Side-chain changes in a minibinder against ribosomal protein uL23

The target is large ribosomal subunit protein uL23: MNLYEVLRRPLISEKNSVQAVQNKYVFEIAKGANKRMVKLAVEQAFNVTVEDVNMLHIPGKQKRMGRNLVQTAGLRKAIITLKEGDKITLFEGV

The starting binder is: GLSEAEREVRLEQRAATELIQHTFSFLKAQGANPDKPQSPELIRKRIEHGERLVAEYRERLARETDPRERRYLEIMIDGREDFLARLRRQ

Modelled complex:
Amino acid sequence: MNLYEVLRRPLISEKNSVQAVQNKYVFEIAKGANKRMVKLAVEQAFNVTVEDVNMLHIPGKQKRMGRNLVQTAGLRKAIITLKEGDKITLFEGV
Amino acid sequence: GLSEAEREVRLEQRAATELIQHTFSFLKAQGANPDKPQSPELIRKRIEHGERLVAEYRERLARETDPRERRYLEIMIDGREDFLARLRRQ
């Protein structure tokens, strides 16, 4: 897997401000990515040092579209802890 | 409907996603080896590329009248300037 395809998008919410105080950042990641790939991708993209990576899988949801029931795609995410003193400014809120 | 805070978060989400996409697209175009540390020359090229993007966003902001697009461009400019400051400190 190409390292430049590992990070799909950041996952930002109103509660992310608490996570940013704790140096934690959340990304949606590509299927098949492992902790090493995620660490390198974040470090290359943002020039930071990653201290820890926690990987999670969120299963898809069933949604009703008219009279049909549809399964949405699941989500793979990673919670990134940066070394003290490092930050990713866009995720610290505005 | 969406609250003002939720709309702001969506703009931040869009901005951060675009930063990631532009960063990796540029690195691919430079032929950078994803498994190796980035050279000082590559860092300089990333700075120049980011500066060109900020200039483009400022020009768009000068012409944009839609309040939501103006806010998006402000977020993009602020975030990219902070990212550039980090790159320059290397």

All structures and binding effects described here are computed predictions, and none is an experimental measurement.

Variant 1. The change Phe83→Leu, in the binder's third helix, replaces a ring that rests on target Ala45 and Phe46. It appears to improve predicted binding, and this variant becomes the current lead. Leu83 keeps only the Phe46 contact, while binder Ile20 shifts from target Pro10 to Leu7. A smaller hydrophobic side chain may let the helices settle more comfortably against the target.

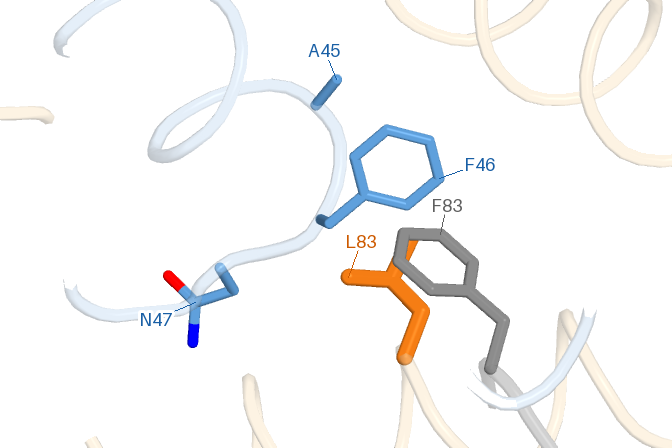
Phe83→Leu beside target Ala45, Phe46 and Asn47, with the old side chain gray, the new one orange and target residues blue. Throughout, dashed lines are the polar contacts of just the one model drawn; the discussion ignores those that don't recur across predictions.

Variant 2. Leu27→Arg puts a charge in the first helix, where leucine lies against target Tyr4. Carrying it, the binder forms a predicted interaction weaker than that of the current lead. Arg27 still touches Tyr4 and adds a hydrogen bond to target Gln44. Extra polar contacts need not pay off, and leucine probably suits the aromatic ring better.

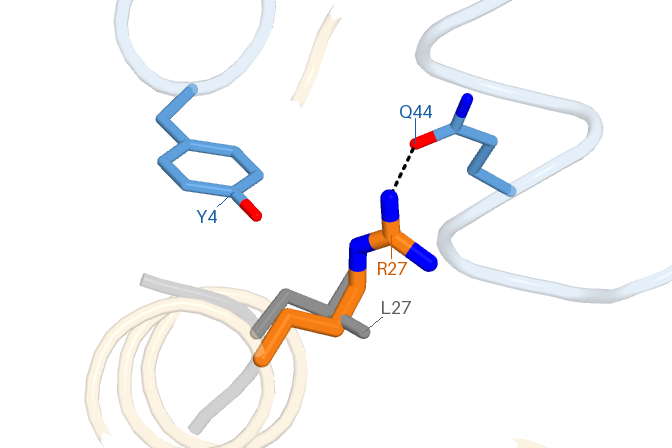
Leu27→Arg with target Tyr4 and Gln44.

Variant 3. The binder is altered by Gln13→Lys and Leu27→Asp, both in the first helix. Gln13 hydrogen-bonds to the backbone of target Pro10 and Ile12, and Leu27 touches target Tyr4. The modelled grip is loosened. Lys13 rests on Ile12 without either bond, and Asp27 sets a charge against Tyr4. Either change could be responsible.

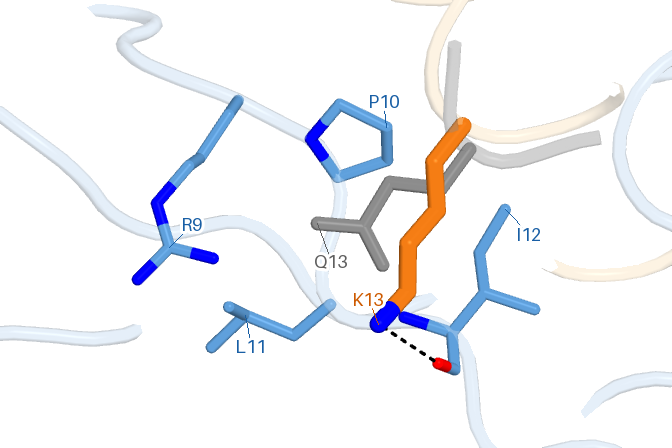
Gln13→Lys with target Arg9, Pro10, Leu11 and Ile12.

Variant 4. Ala15→Ile enlarges a first-helix residue that only grazes target Leu90. Predicted binding strength seems lower than for the current lead. Ile15 does pack against Leu90, but binder Glu12 loses its hydrogen bond to target Gly93, and binder Asp82 no longer packs against target Thr89. The added bulk may displace these neighbors.

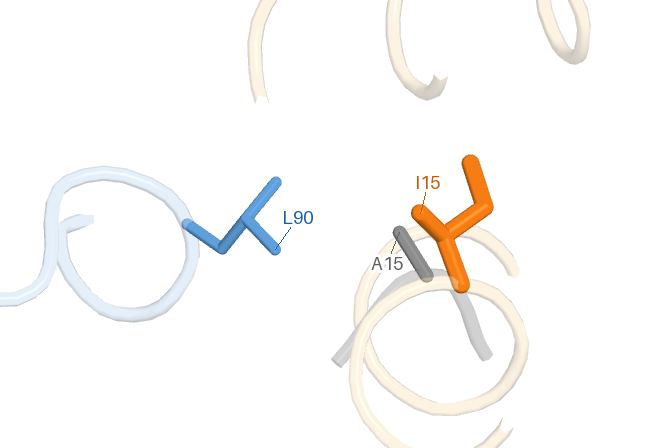
Ala15→Ile beside target Leu90.

Variant 5. Leu27→Trp replaces the leucine on target Tyr4, and Leu87→Thr replaces a third-helix leucine on target Asn47. With both, the binder is expected to bind less tightly. Trp27 spans target Tyr4 and Gln44, and Thr87 hydrogen-bonds to Asn47. These added contacts do not explain the decline, and neither change can be blamed alone.

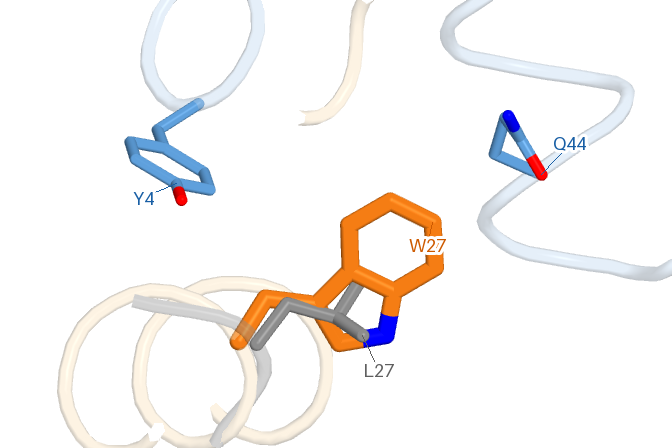
Leu27→Trp with target Tyr4 and Gln44.

Variant 6. Leu27→Val shortens the side chain facing target Tyr4 while keeping it hydrophobic. The change appears to impair predicted binding. Val27 still reaches Tyr4, but binder Phe24 loses touch with target Leu7. Together with the other replacements here, this suggests that leucine's particular shape matters, beyond its hydrophobicity.

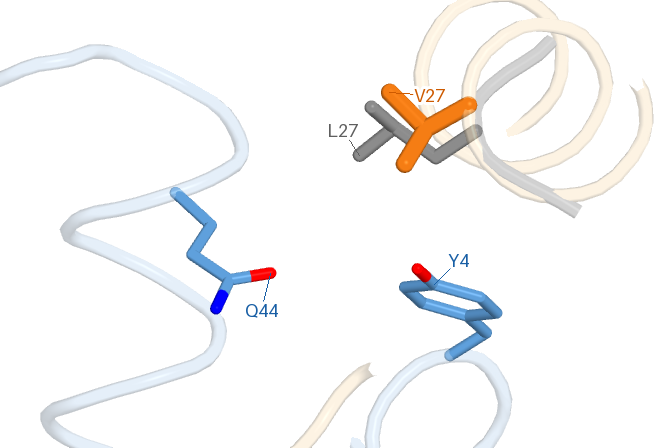
Leu27→Val with target Tyr4 and Gln44.

Variant 7. Ile20→Val and Thr23→Gly trim the first helix, where Ile20 contacts target Leu7, Phe27 and Phe46, and Thr23 brushes target Gln44 and Ala45. Carrying both, the binder forms a weaker modelled interaction than the current lead does. Val20 touches target Pro10 and Phe46, Gly23 makes no lasting contact, and binder Leu19 leaves Phe46. Reduced packing or glycine's tendency to destabilize helices could each contribute.

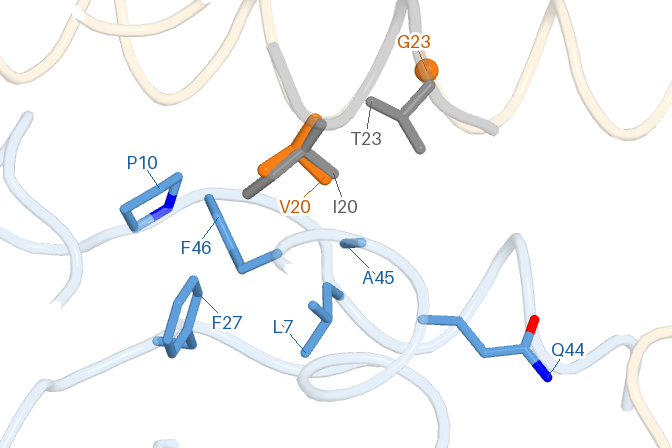
Ile20→Val and Thr23→Gly with target Leu7, Pro10, Phe27, Gln44, Ala45 and Phe46.

Variant 8. The third helix is altered by Arg86→Phe, replacing a residue that lies along target Asn47 and Val48 and hydrogen-bonds to the backbone of target Lys87. The predicted grip is greatly loosened. No reliable bound arrangement emerges, so new contacts cannot be described. A rigid ring cannot supply arginine's hydrogen bond and may also fit this site poorly.

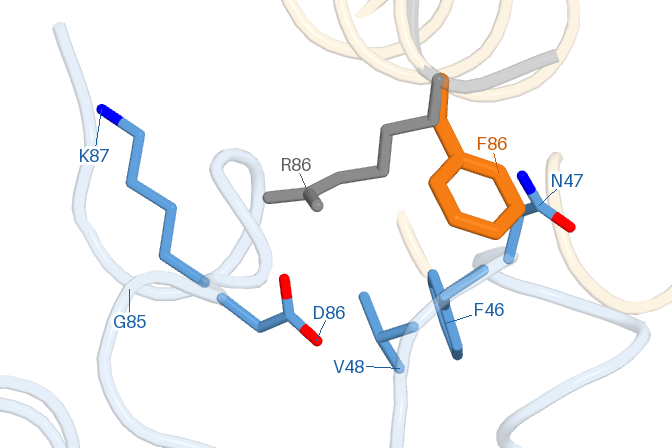
Arg86→Phe, laid onto the earlier design's pose, near target Phe46, Asn47, Val48, Asp86 and Lys87.

Variant 9. Glu12→Arg reverses the charge of a first-helix residue that touches target Gly93 and bonds to its backbone. Computed binding strength seems higher than for the current lead, and the change is carried forward alongside Leu83. Arg12 hydrogen-bonds to the backbone of target Thr89, Leu90 and Glu92 and lies against the latter two. Its long side chain, tipped with hydrogen-bond donors, probably suits the carbonyl oxygens along this stretch.

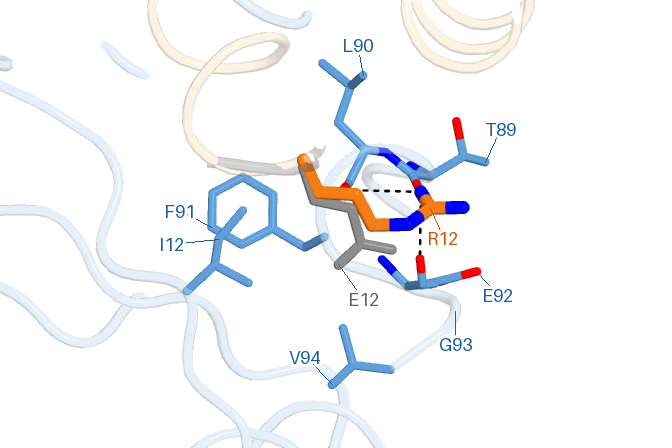
Glu12→Arg with target Ile12 and the stretch from Thr89 to Val94.

Variant 10. Arg86→Pro removes an arginine that now bonds to the backbone of target Phe46, Asn47 and Lys87. With this change, the binder is expected to bind less tightly. Pro86 merely touches Asn47. As with phenylalanine, lost hydrogen bonding is a likely cost, and proline may also distort the helix.

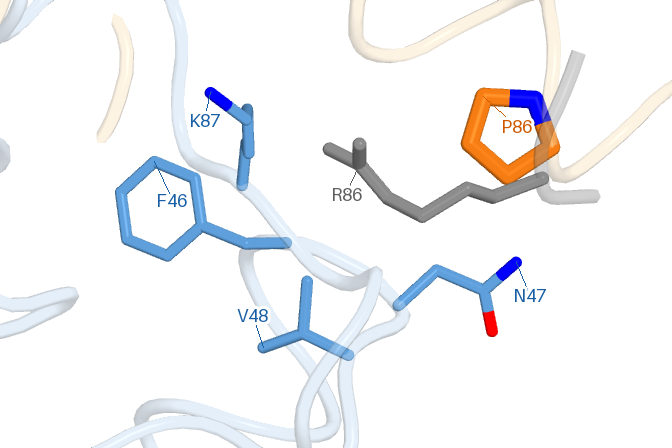
Arg86→Pro with target Phe46, Asn47, Val48 and Lys87.

Variant 11. Leu19→His changes a first-helix residue lying on target Phe46 and Leu90, while Asp82→Glu lengthens a third-helix residue touching target Thr89. The pair appears to improve predicted binding, and both join the current lead. His19 keeps leucine's contacts and adds a hydrogen bond to the backbone of target Ala45. Glu82 bonds to both the backbone and side chain of Thr89. Adding polar bonds while preserving packing plausibly helps, though the credit cannot be divided.

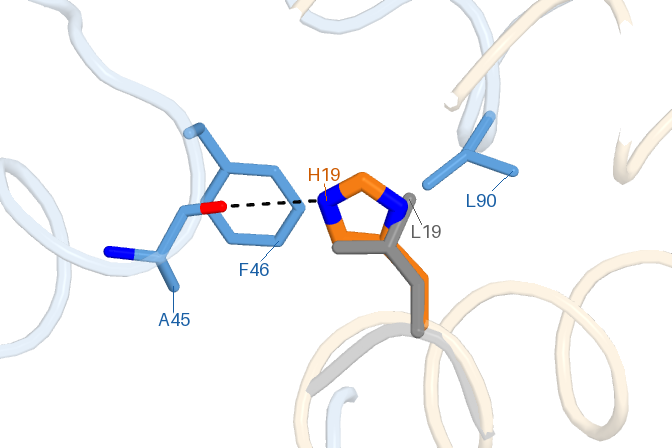
Leu19→His with target Ala45, Phe46 and Leu90.

Variant 12. Phe24→Leu shrinks a first-helix residue nestled among target Tyr4, Leu7, Ala41, Gln44 and Ala45. Carrying it, the binder forms an interaction computed to be weaker than that of the current lead. Leu24 reaches only Tyr4 and Ala45. The ring probably fills this broad patch better, and a salt bridge gained between binder Lys28 and target Glu5 does not make up the difference.

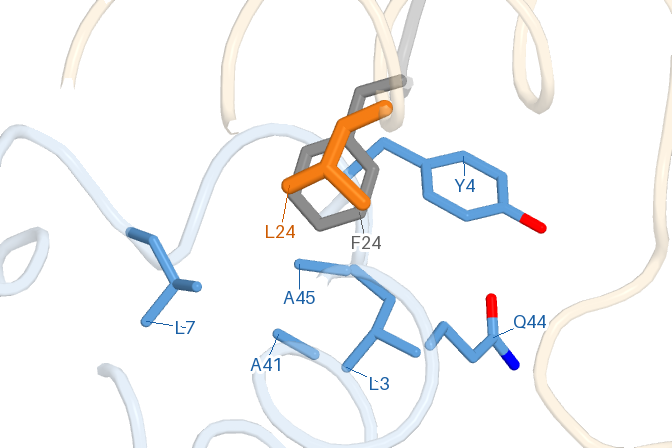
Phe24→Leu with target Leu3, Tyr4, Leu7, Ala41, Gln44 and Ala45.

Variant 13. The binder is altered by Lys28→Ile, late in the first helix, where lysine leans on target Tyr4. Its predicted grip stays about as it was, and the change is not kept. Ile28 also touches Tyr4, suggesting that this contact needs a hydrocarbon surface more than a charge.

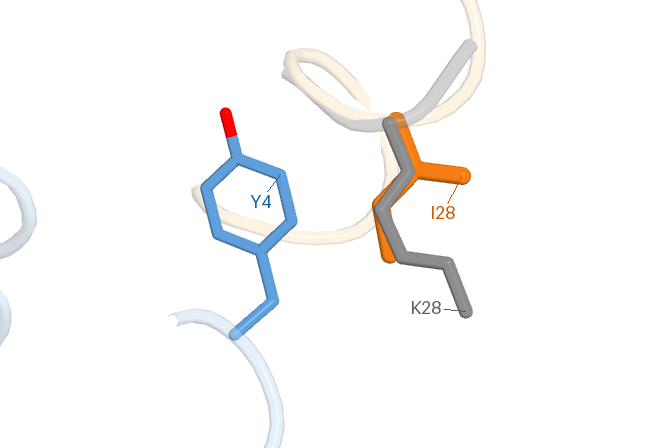
Lys28→Ile beside target Tyr4.

Variant 14. Ala15→Lys and Phe24→Arg add positive charges to the first helix, replacing the alanine that skims target Leu90 and the ring seated among target Tyr4, Leu7 and Ala41. Predicted binding strength seems far lower than for the current lead. The binder cannot be placed on the target with confidence. Burying a charge in Phe24's largely hydrophobic site is a plausible cause, but Lys15 may contribute too.

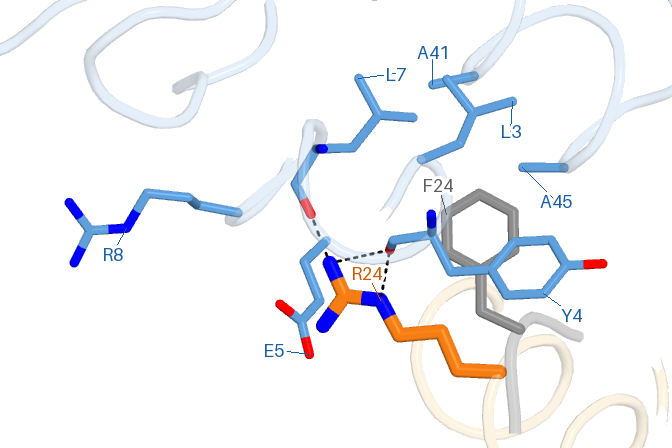
Phe24→Arg with target residues including Tyr4, Leu7, Arg8, Ala41 and Ala45.

Variant 15. Ile20→Val now comes alone, at a position touching target Pro10, Phe27 and Phe46. With it, the binder is expected to bind about as tightly, and the current lead keeps isoleucine. Val20 contacts target Leu7 and Phe46, so this hydrophobic patch seems to accept either residue. That points toward Thr23→Gly as the liability in variant 7, although the surrounding design has since changed.

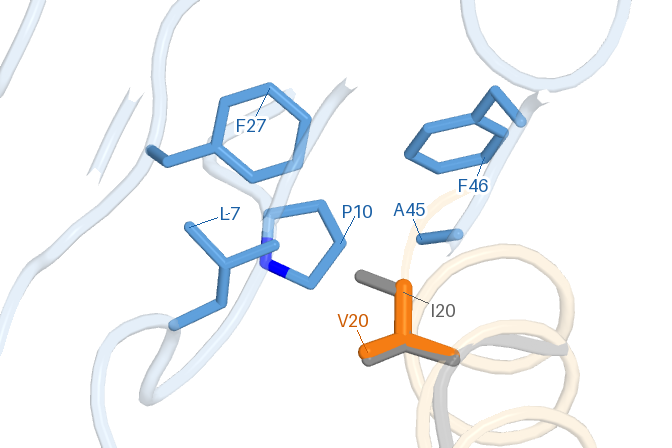
Ile20→Val with target Leu7, Pro10, Phe27, Ala45 and Phe46.

Variant 16. Asp35→Tyr replaces a binder loop residue that forms a salt bridge with target Arg36. It appears to have little effect on predicted binding and is not carried forward. Tyr35 bonds to the backbone of target Met1 and rests on target Leu3 and Leu40. These contacts may roughly offset the lost salt bridge.

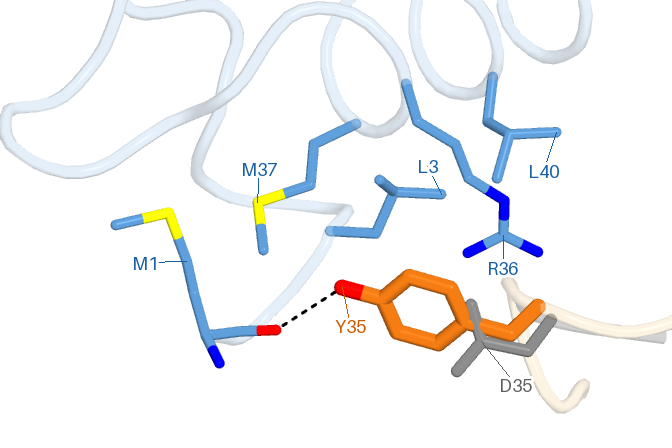
Asp35→Tyr with target Met1, Leu3, Arg36, Met37 and Leu40.

Variant 17. Ala5→Arg extends a residue early in the first helix that scarcely reaches target Glu14 and Val94. Carrying it, the binder forms a predicted interaction that roughly matches that of the current lead, so alanine stays. Arg5 lies against Glu14 without forming a salt bridge, and such a peripheral contact probably adds little.

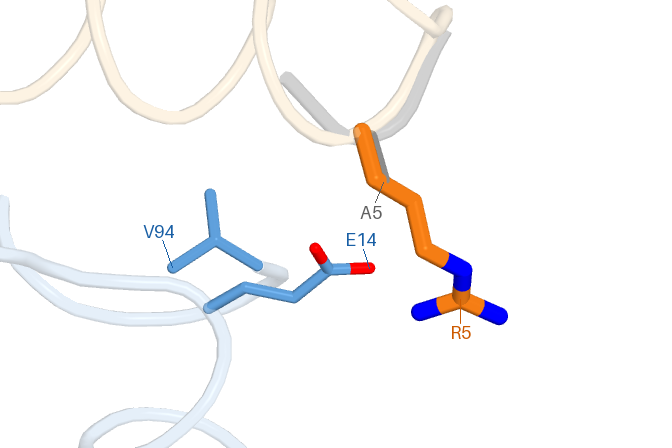
Ala5→Arg with target Glu14 and Val94.

The best design overall is variant 11, which carries Glu12→Arg, Leu19→His, Asp82→Glu and Phe83→Leu. It is predicted to bind far better than the starting binder, and its interface is modelled with confidence.

Its sequence is: GLSEAEREVRLRQRAATEHIQHTFSFLKAQGANPDKPQSPELIRKRIEHGERLVAEYRERLARETDPRERRYLEIMIDGREELLARLRRQ

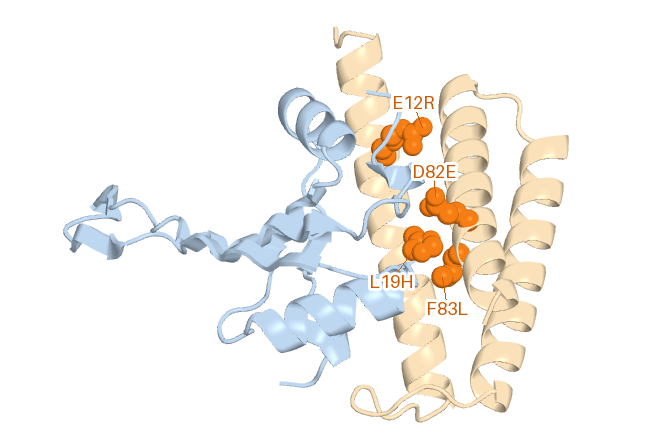
The whole final complex, with the target pale blue, the binder pale orange and the side chains that differ from the start as orange spheres.

For this target, the predictions favor a first helix with well-fitted hydrophobic side chains. These are phenylalanine at binder position 24 for the patch around target Leu7 and Ala41, leucine at 27 against target Tyr4, and isoleucine or valine at 20 against target Phe46. From the third helix, leucine is preferred to phenylalanine at 83.

Around that core, they favor side chains that hydrogen-bond to the target's backbone. Binder Arg12 and Arg86 have the clearest support, while Gln13, His19 and Glu82 are supported only by paired changes. Binder positions 5, 28 and 35 tolerate the replacements tried. The predictions argue against added bulk at 15, a smaller side chain at 24, and replacing Leu27 or Arg86. Less certainly, they also discourage glycine at 23 and a charge at 24.